Client: This site mixes exposed hydrophobic side chains with charged ones, so a binder has to cover greasy patches without leaving buried charges unpartnered. The target is a bacterial methylated-DNA-[protein]-cysteine S-methyltransferase DNA binding domain-containing protein, and my binder is a nanobody.

Target sequence: MSIESSPVPLNKTARIEAIIALIPAGRVVSYGQVADLAGLPGRARLVGKVLRETDKVLPWHRVLGAAGTISLPKGSPSFAEQTGRLQREGVVVIGGRVRMKEWQWQPDLAELLFLLPF

Starting nanobody: EVQLVESGGGLVQAGGSLRLSCAASGFTLSKYLVDWYRQAPGKQRVVVASIIYIVNTFYSNSVKGRFTISRDNAKNTVYLQMNSLKPEDTAVYYCAATRVKPFSDSRTKYWGQGTQVTVSS

Here is the predicted structure of the unmutated complex.
């Protein structure tokens, strides 16, 4: 029987991408927060995998480690790109770190549910 | 064969408007972060507007409310509508398209040649 069940949807990847696409300029999120908002608690590593592999143009520079850390190697082009994009959006970056208490995105969950396709 | 080409610059009186175009050939612009920069004489090149994906936009404080960035994927083009122009907006305007794989050091960035905008009193 070829119709036992629908294929497992790519909803995990698409959900993560949809959350990241909505992060506003001048705000940041942790990998764990993205996973939580995507309905995938505990899947912060999956968020990193999605960002490494996606072909979509996303505001990846707004996604940080839990302590507000830029997880990229210091001195790499990607570190410089992330730092520069955050700084021009007005986010204070000191020593490769952002103060999450000041800059963390706090979306209205009701509004977020209306914007998300899942 | 990969190119970004700006157009639409020129001389305009203060209070006027211009629409800049950034047209890509040889690659699909919708897969790129697109920034408009400007460089006034003797100054560093600075970003004035950005568009990410379809609707995620950013504007510098100096242009917010006056400039609008937009994307037309069918024409493989990004626009910068500049209204209420001031003499301090005089600069060479550049578009740049960036695609970054943040964990692999893979980065592609294309620049246009620039288009001059001159705003007279």
């Amino acid at each position: 029987m070829s119709i036992e069940s629908s294929p497992v949807p790519l909803n995990k990847t698409a959900r993560i991408e949809a959350i990241i696409a909505l992060i506003p300029a001048g705000r940041v999120v942790s990998y764990g927060q993205v996973a939580d908002l995507a309905g995938l608690p505990g899947r912060a590593r999956l968020v990193g995998k999605v960002l490494r592999e996606t072909d979509k143009v996303l505001p990846w520079h707004r996604v940080l480690g839990a302590a507000g850390t830029i997880s990229l190697p210091k001195g790499s082009p990607s570190f410089a790109e992330q730092t520069g994009r955050l700084q021009r959006e007005g986010v204070v970056v000191i020593g490769g770190r952002v103060r999450m208490k000041e800059w963390q995105w706090q979306p209205d969950l009701a509004e977020l549910l209306f914007l998300l396709p899942f | 064969e990969v190119q970004l080409v700006e157009s639409g610059g020129g001389l305009v009186q203060a209070g006027g408007s211009l629409r800049l175009s950034c047209a890509a050939s040889g690659f699909t612009l919708s897969k790129y972060l697109v920034d408009w920069y400007r460089q006034a004489p003797g100054k560093q090149r600075v970003v004035v507007a950005s568009i990410i994906y379809i609707v995620n936009t950013f504007y510098s404080n100096s242009v917010k409310g006056r400039f609008t960035i937009s994307r037309d994927n069918a024409k493989n083009t990004v626009y910068l509508q500049m209204n209420s122009l001031k003499p301090e907006d005089t600069a060479v305007y550049y578009c740049a398209a960036t695609r970054v794989k943040p964990f692999s050091d893979s980065r592609t960035k294309y620049w246009g040649q620039g288009t001059q905008v001159t705003v007279s009193s």

Consultant: All structures and binding effects here are predictions, so experiments might show something different. Numbering is sequential along each chain, with no antibody scheme. At the start, the nanobody's CDR1 and CDR2 meet the target around V57, R85 and R88, while CDR3 covers the target's W60, L72 and P77.

Client: How does K31->R/R99->G/D105->G affect the thermodynamic favourability of binding?

Consultant: Predicted favourability drops sharply. In the starting design, our incumbent, K31 in CDR1 grazes target V57, while in CDR3, R99 grazes target D55 and D105 rests on target P77. The candidate has no reliable binding pose. The new glycines may leave CDR3 too flexible, but no single mutation can be blamed.

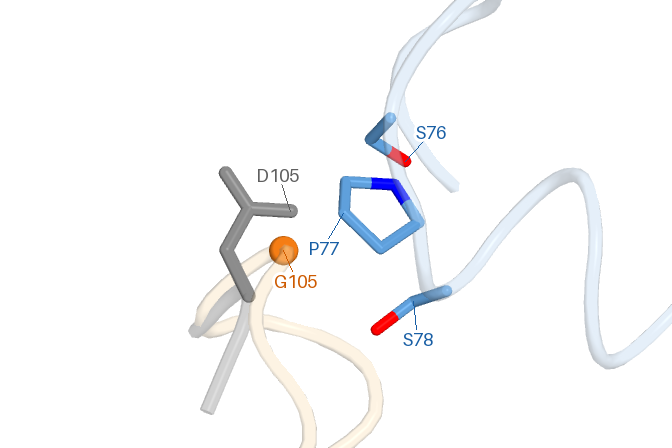
D105->G is shown near target S76, P77 and S78, with the old side chain gray, the new one orange and target residues blue. The close-ups each come from a single predicted structure, whose polar contacts are dashed; only those that persist from model to model count as bonds in the text.

Client: I need a binder at least as good as the incumbent. Does L33->G/R99->P/V100->T clear that bar?

Consultant: No, it is predicted to fall far short. The incumbent's L33 in CDR1 lies against target V57 and R85, and its V100 in CDR3 against target W60, S78 and E81. The candidate cannot be placed with confidence. Glycine removes packing surface, threonine adds polarity and proline restricts the backbone, and any of these could contribute.

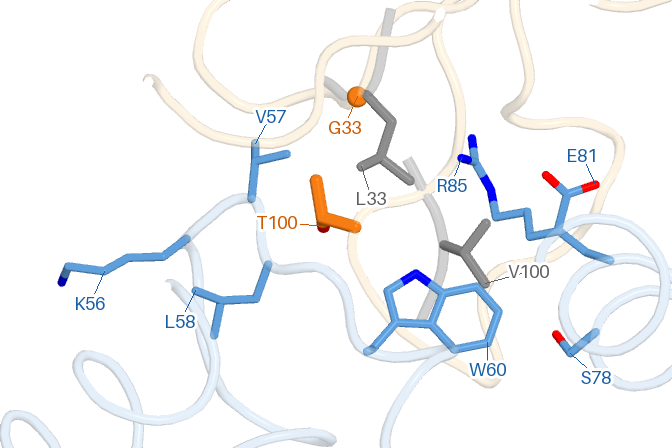
V100->T and L33->G are shown with target V57, W60, E81 and R85.

Client: True or false: with N56->I, the nanobody no longer binds as well as the incumbent.

Consultant: True, it is expected to bind far less well. N56 in CDR2 hydrogen-bonds to target R62 and to the backbone of target A21 and I23. An isoleucine side chain cannot make those bonds, which probably explains why no convincing pose remains.

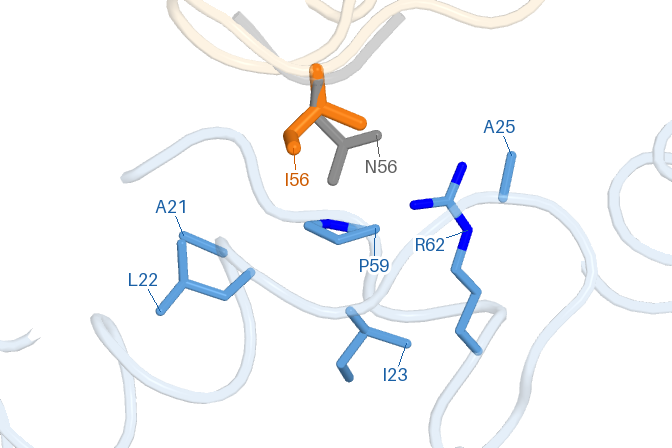
N56->I is laid onto the incumbent's pose beside target A21, I23 and R62.

Client: Does F103->G give better affinity than the incumbent has?

Consultant: No, predicted affinity is poorer. F103 in CDR3 presses against target Y31, R52 and L72, whereas glycine only brushes R52 and L72. The ring seems to supply useful nonpolar surface here.

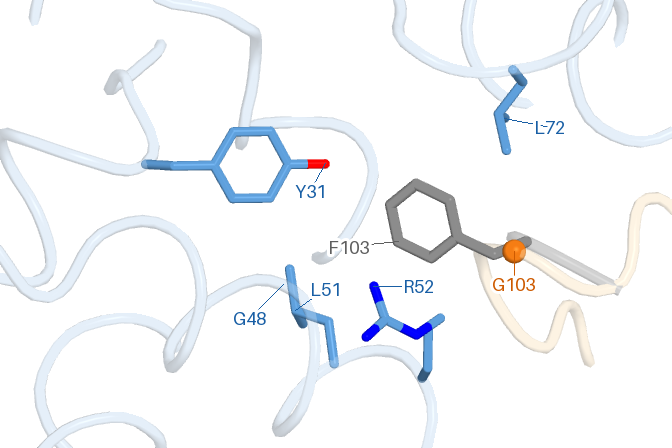
F103->G is shown with target Y31, L51, R52 and L72.

Client: What does K101->R do to how well the nanobody recognises the target?

Consultant: Modelled recognition is essentially the same. This CDR3 lysine skims target R52 and S78, and arginine skims target R52 and E53. Exchanging positive side chains at such a loose contact apparently matters little, and the incumbent keeps K101.

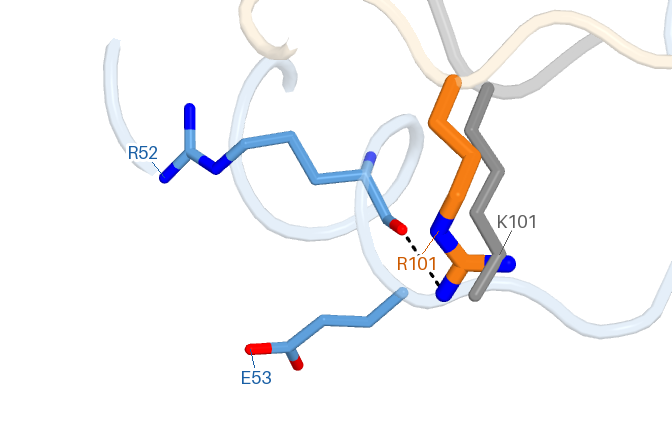
K101->R is shown with target R52 and E53.

Client: How is the favourability of binding affected by S50->W/N56->I/D105->L?

Consultant: It is computed to go down steeply, and no dependable pose emerges. S50 in CDR2 lightly touches target R88, and tryptophan may be too large there. However, N56->I is already very damaging alone, so this says little about the other two mutations.

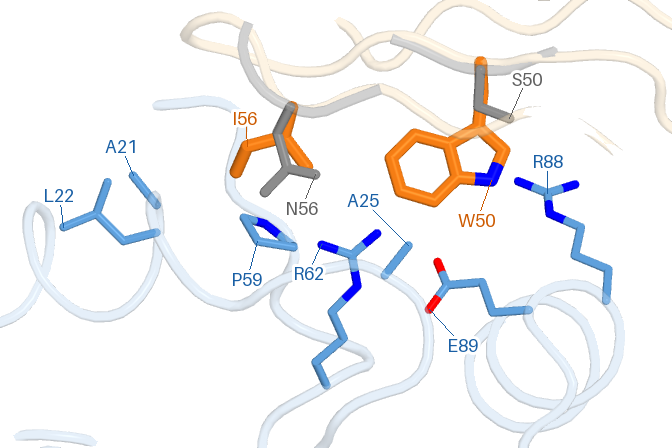
N56->I and S50->W are laid onto the incumbent's pose near target A21, R62, R88 and E89.

Client: Is T98->H/D105->S/R107->K at least as good as the incumbent?

Consultant: No, its predicted binding falls short. In CDR3, H98 stays as marginal to target E81 and R85 as threonine, S105 loosens from target P77, and K107 loses arginine's salt bridge to target E81. Elsewhere, binder Y53 gains packing on target A21, and binder V100 a backbone hydrogen bond to target W60. Binder L33 and F103 lose their packing on target V57 and Y31, respectively. With so much shifting, the cause stays open.

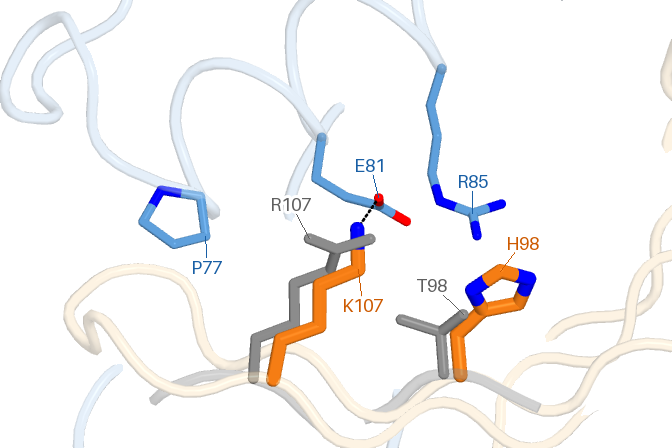
T98->H and R107->K are shown with target P77, E81 and R85.

Client: True or false: with T98->Y, the nanobody binds as well as the incumbent.

Consultant: False, it is predicted to bind less well. Binder T98 only just reaches target E81 and R85, and with tyrosine the pose becomes uncertain. A large ring may crowd that helix or disturb the base of CDR3.

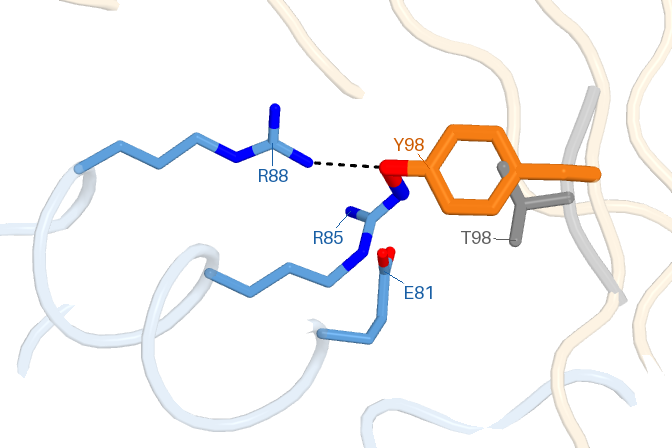
T98->Y is shown with target E81, R85 and R88.

Client: Does F103->W give better affinity than the incumbent has?

Consultant: Yes, predicted affinity is better. Tryptophan keeps the packing on target R52 and L72 and trades target Y31 for L51. Together with the glycine result, this suggests that the patch rewards a broad aromatic face, which suits both leucines and the long arginine side chain. W103 joins the incumbent.

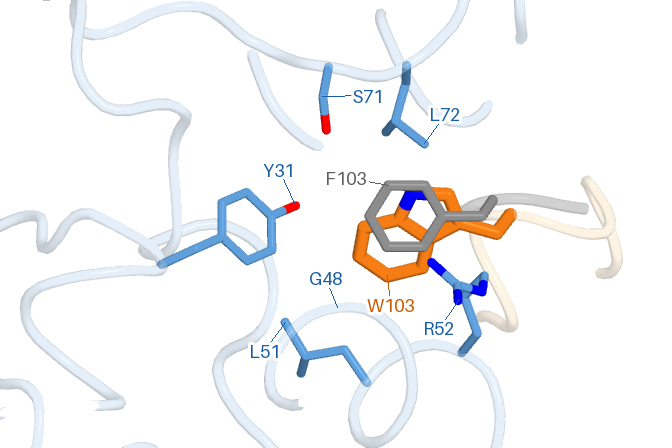
F103->W is shown with target Y31, L51, R52 and L72.

Client: Help me understand the effect of Y32->R/D105->N/R107->F on recognition.

Consultant: Recognition is expected to suffer. Position 32 in CDR1 grazes target V57 either way, and binder position 105 has no stable contact in either design. F107 replaces the salt bridge with packing on target P77 and E81. Meanwhile, binder V100 stops packing on target E81, and binder P102 loses a backbone hydrogen bond to target S78. CDR3 may sit less well, though the responsible mutation is unclear.

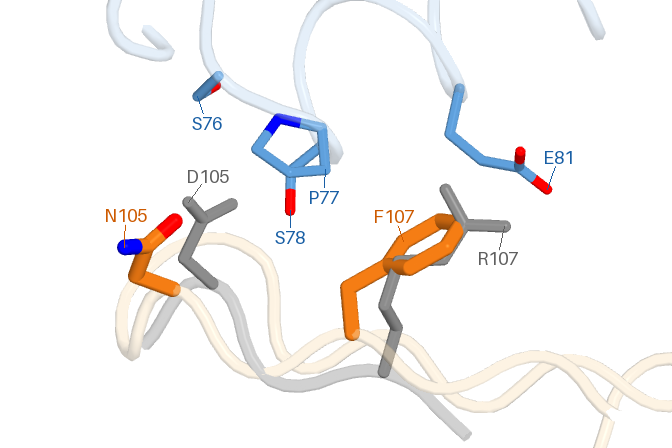
R107->F and D105->N are shown with target P77, S78 and E81.

Client: What happens to the favourability of binding with D35->S/I52->L/F58->I?

Consultant: It falls greatly in the prediction. D35 in CDR1 forms salt bridges with target R85 and R88. In CDR2, I52 covers target V57, L58 and P59, and F58 covers target A25, R88 and E89. The candidate has no trustworthy pose. Losing the charge, reshaping the aliphatic side chain and removing the ring are all plausible causes.

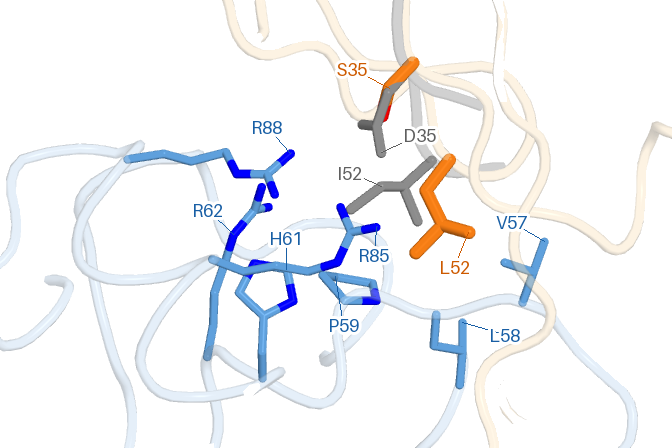
I52->L and D35->S are laid onto the incumbent's pose near target V57, P59, R85 and R88.

Client: Does P102->N meet the bar set by the incumbent?

Consultant: No, modelled binding misses it by a wide margin. P102 in CDR3 nestles against target W60 and L72, and makes that backbone hydrogen bond to target S78. With asparagine, no clear binding mode appears. Proline probably provides both a nonpolar contact and a constraint on the loop's shape.

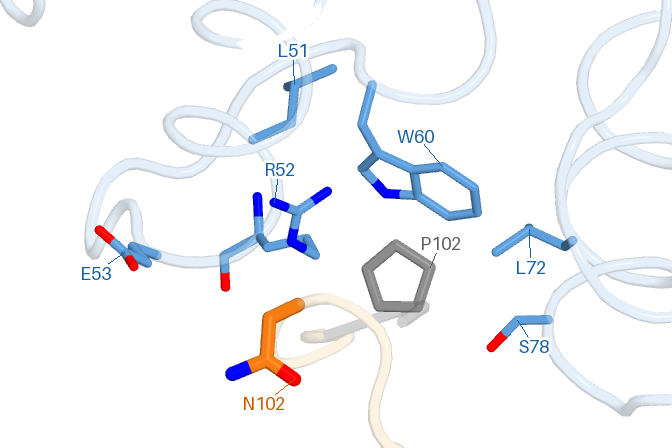
P102->N is laid onto the incumbent's pose beside target W60, L72 and S78.

Client: True or false: with V100->L, the nanobody no longer matches the incumbent.

Consultant: True, it is computed to bind less well. Both side chains lie against target W60 and E81, so the contacts do not explain the difference. Valine's compact, beta-branched shape may suit the loop better.

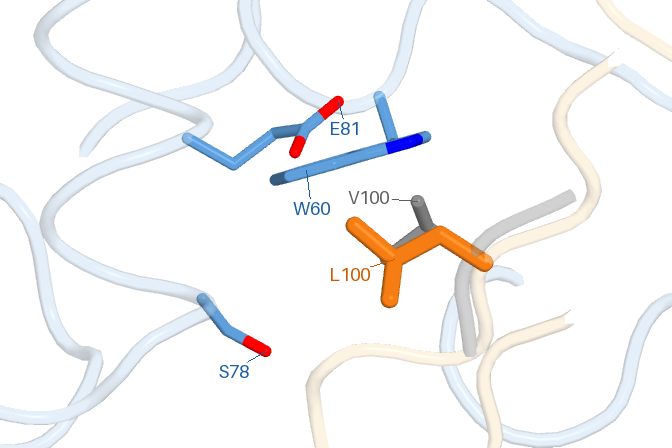
V100->L is shown with target W60, S78 and E81.

Client: Does R107->I improve on the incumbent's affinity?

Consultant: Yes, expected affinity is better. Isoleucine gives up the salt bridge to target E81 and settles against target P77, while binder Y53 gains packing on target V57. An exposed salt bridge competes with water, so a nonpolar contact with proline may be worth more. Phenylalanine also reaches P77, but its accompanying mutations prevent a fair comparison. I107 is carried forward with W103.

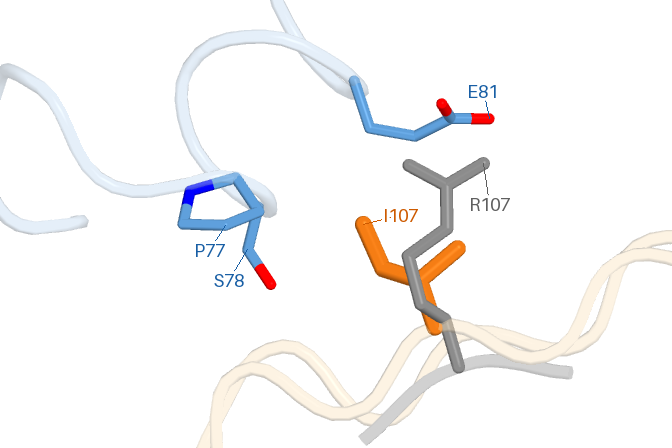
R107->I is shown with target P77, S78 and E81.

Client: How does V100->L affect recognition on this new incumbent?

Consultant: Predicted recognition suffers. Leucine again meets the same target residues as valine, W60 and E81. The preference for valine thus holds with either arginine or isoleucine at binder position 107, and V100 stays.

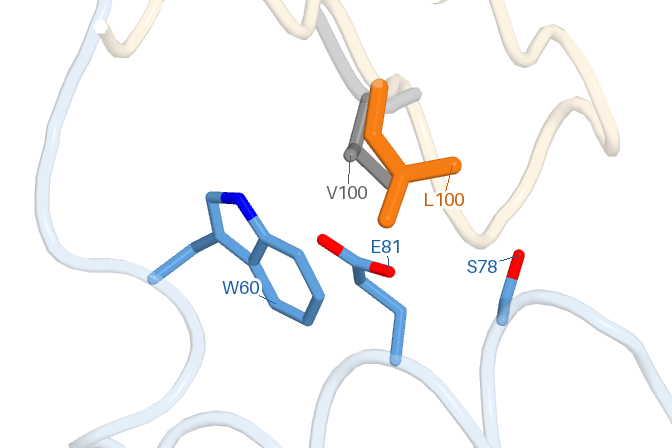
V100->L is shown beside target W60, S78 and E81.

Client: How does L33->I/I52->W/S104->A affect the thermodynamic favourability of binding?

Consultant: It is predicted to go up. Binder I33 keeps leucine's contacts with target V57 and R85, and position 104 in CDR3 has no lasting contact before or after. W52 retains target V57, L58 and P59 and also reaches H61. Its neighbour Y53 gains packing on target L58 and a backbone-to-backbone hydrogen bond with target V57. A closer CDR2 fit is a plausible reason, but no mutation is isolated, and all three are kept.

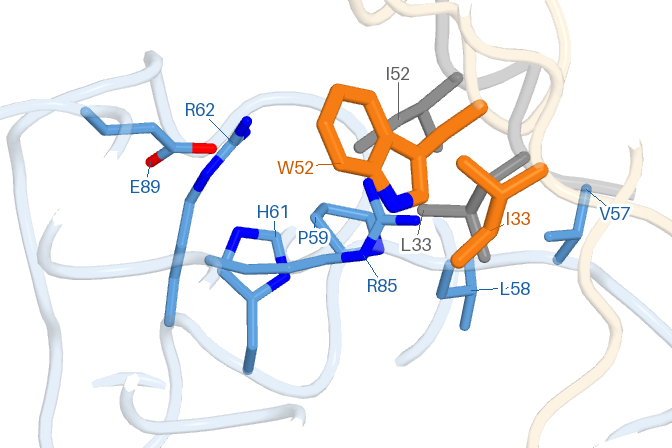
I52->W and L33->I are shown with target V57, L58, P59, H61 and R85.

Client: Which design comes out best overall?

Consultant: The one carrying L33->I/I52->W/F103->W/S104->A/R107->I. It is predicted to bind far better than the start, with a confidently modelled interface.

Final sequence: EVQLVESGGGLVQAGGSLRLSCAASGFTLSKYIVDWYRQAPGKQRVVVASIWYIVNTFYSNSVKGRFTISRDNAKNTVYLQMNSLKPEDTAVYYCAATRVKPWADSITKYWGQGTQVTVSS

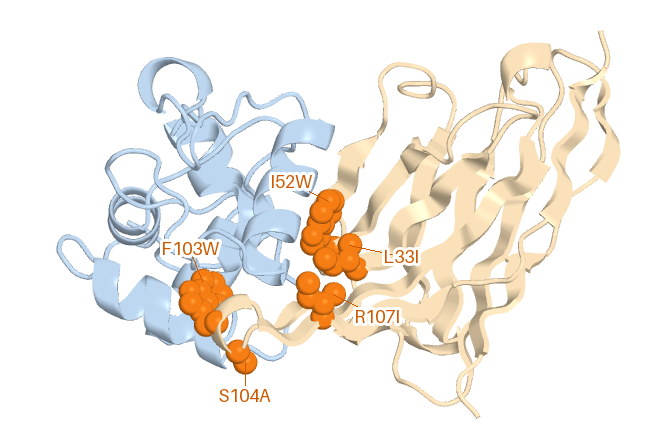
The whole final complex is shown with the target pale blue, the binder pale orange and the side chains that differ from the start as orange spheres.

Client: So what does this target want from a binder?

Consultant: The predictions favour nonpolar packing around specific polar anchors. In CDR3, single mutations support a large aromatic at 103 for target L51, R52 and L72, and proline at 102 for target W60 and L72. They also favour valine over leucine at 100, against target W60, and isoleucine over arginine at 107, against target P77. In CDR2, they favour the hydrogen-bonding N56, facing target R62 and the backbone of A21 and I23.

Other preferences rest on contacts and grouped mutations, so they are less certain. Binder W52 and Y53 lay aromatic rings along the target loop around V57, with aliphatic I33 alongside. Acidic D35 on the binder pairs with target R85 and R88, and binder F58 and framework V47 also lie against R88. In the final model, binder K31 forms a salt bridge with target D55, and binder D105 hydrogen-bonds to target S78.

The predictions disfavour a hydrophobic replacement at binder position 56, stripping the ring from 103, asparagine at 102, and extra bulk at 98 or 100. Charge pairing is best judged position by position, since the favoured design keeps its bridges to target R85 and R88 but does without the one to E81.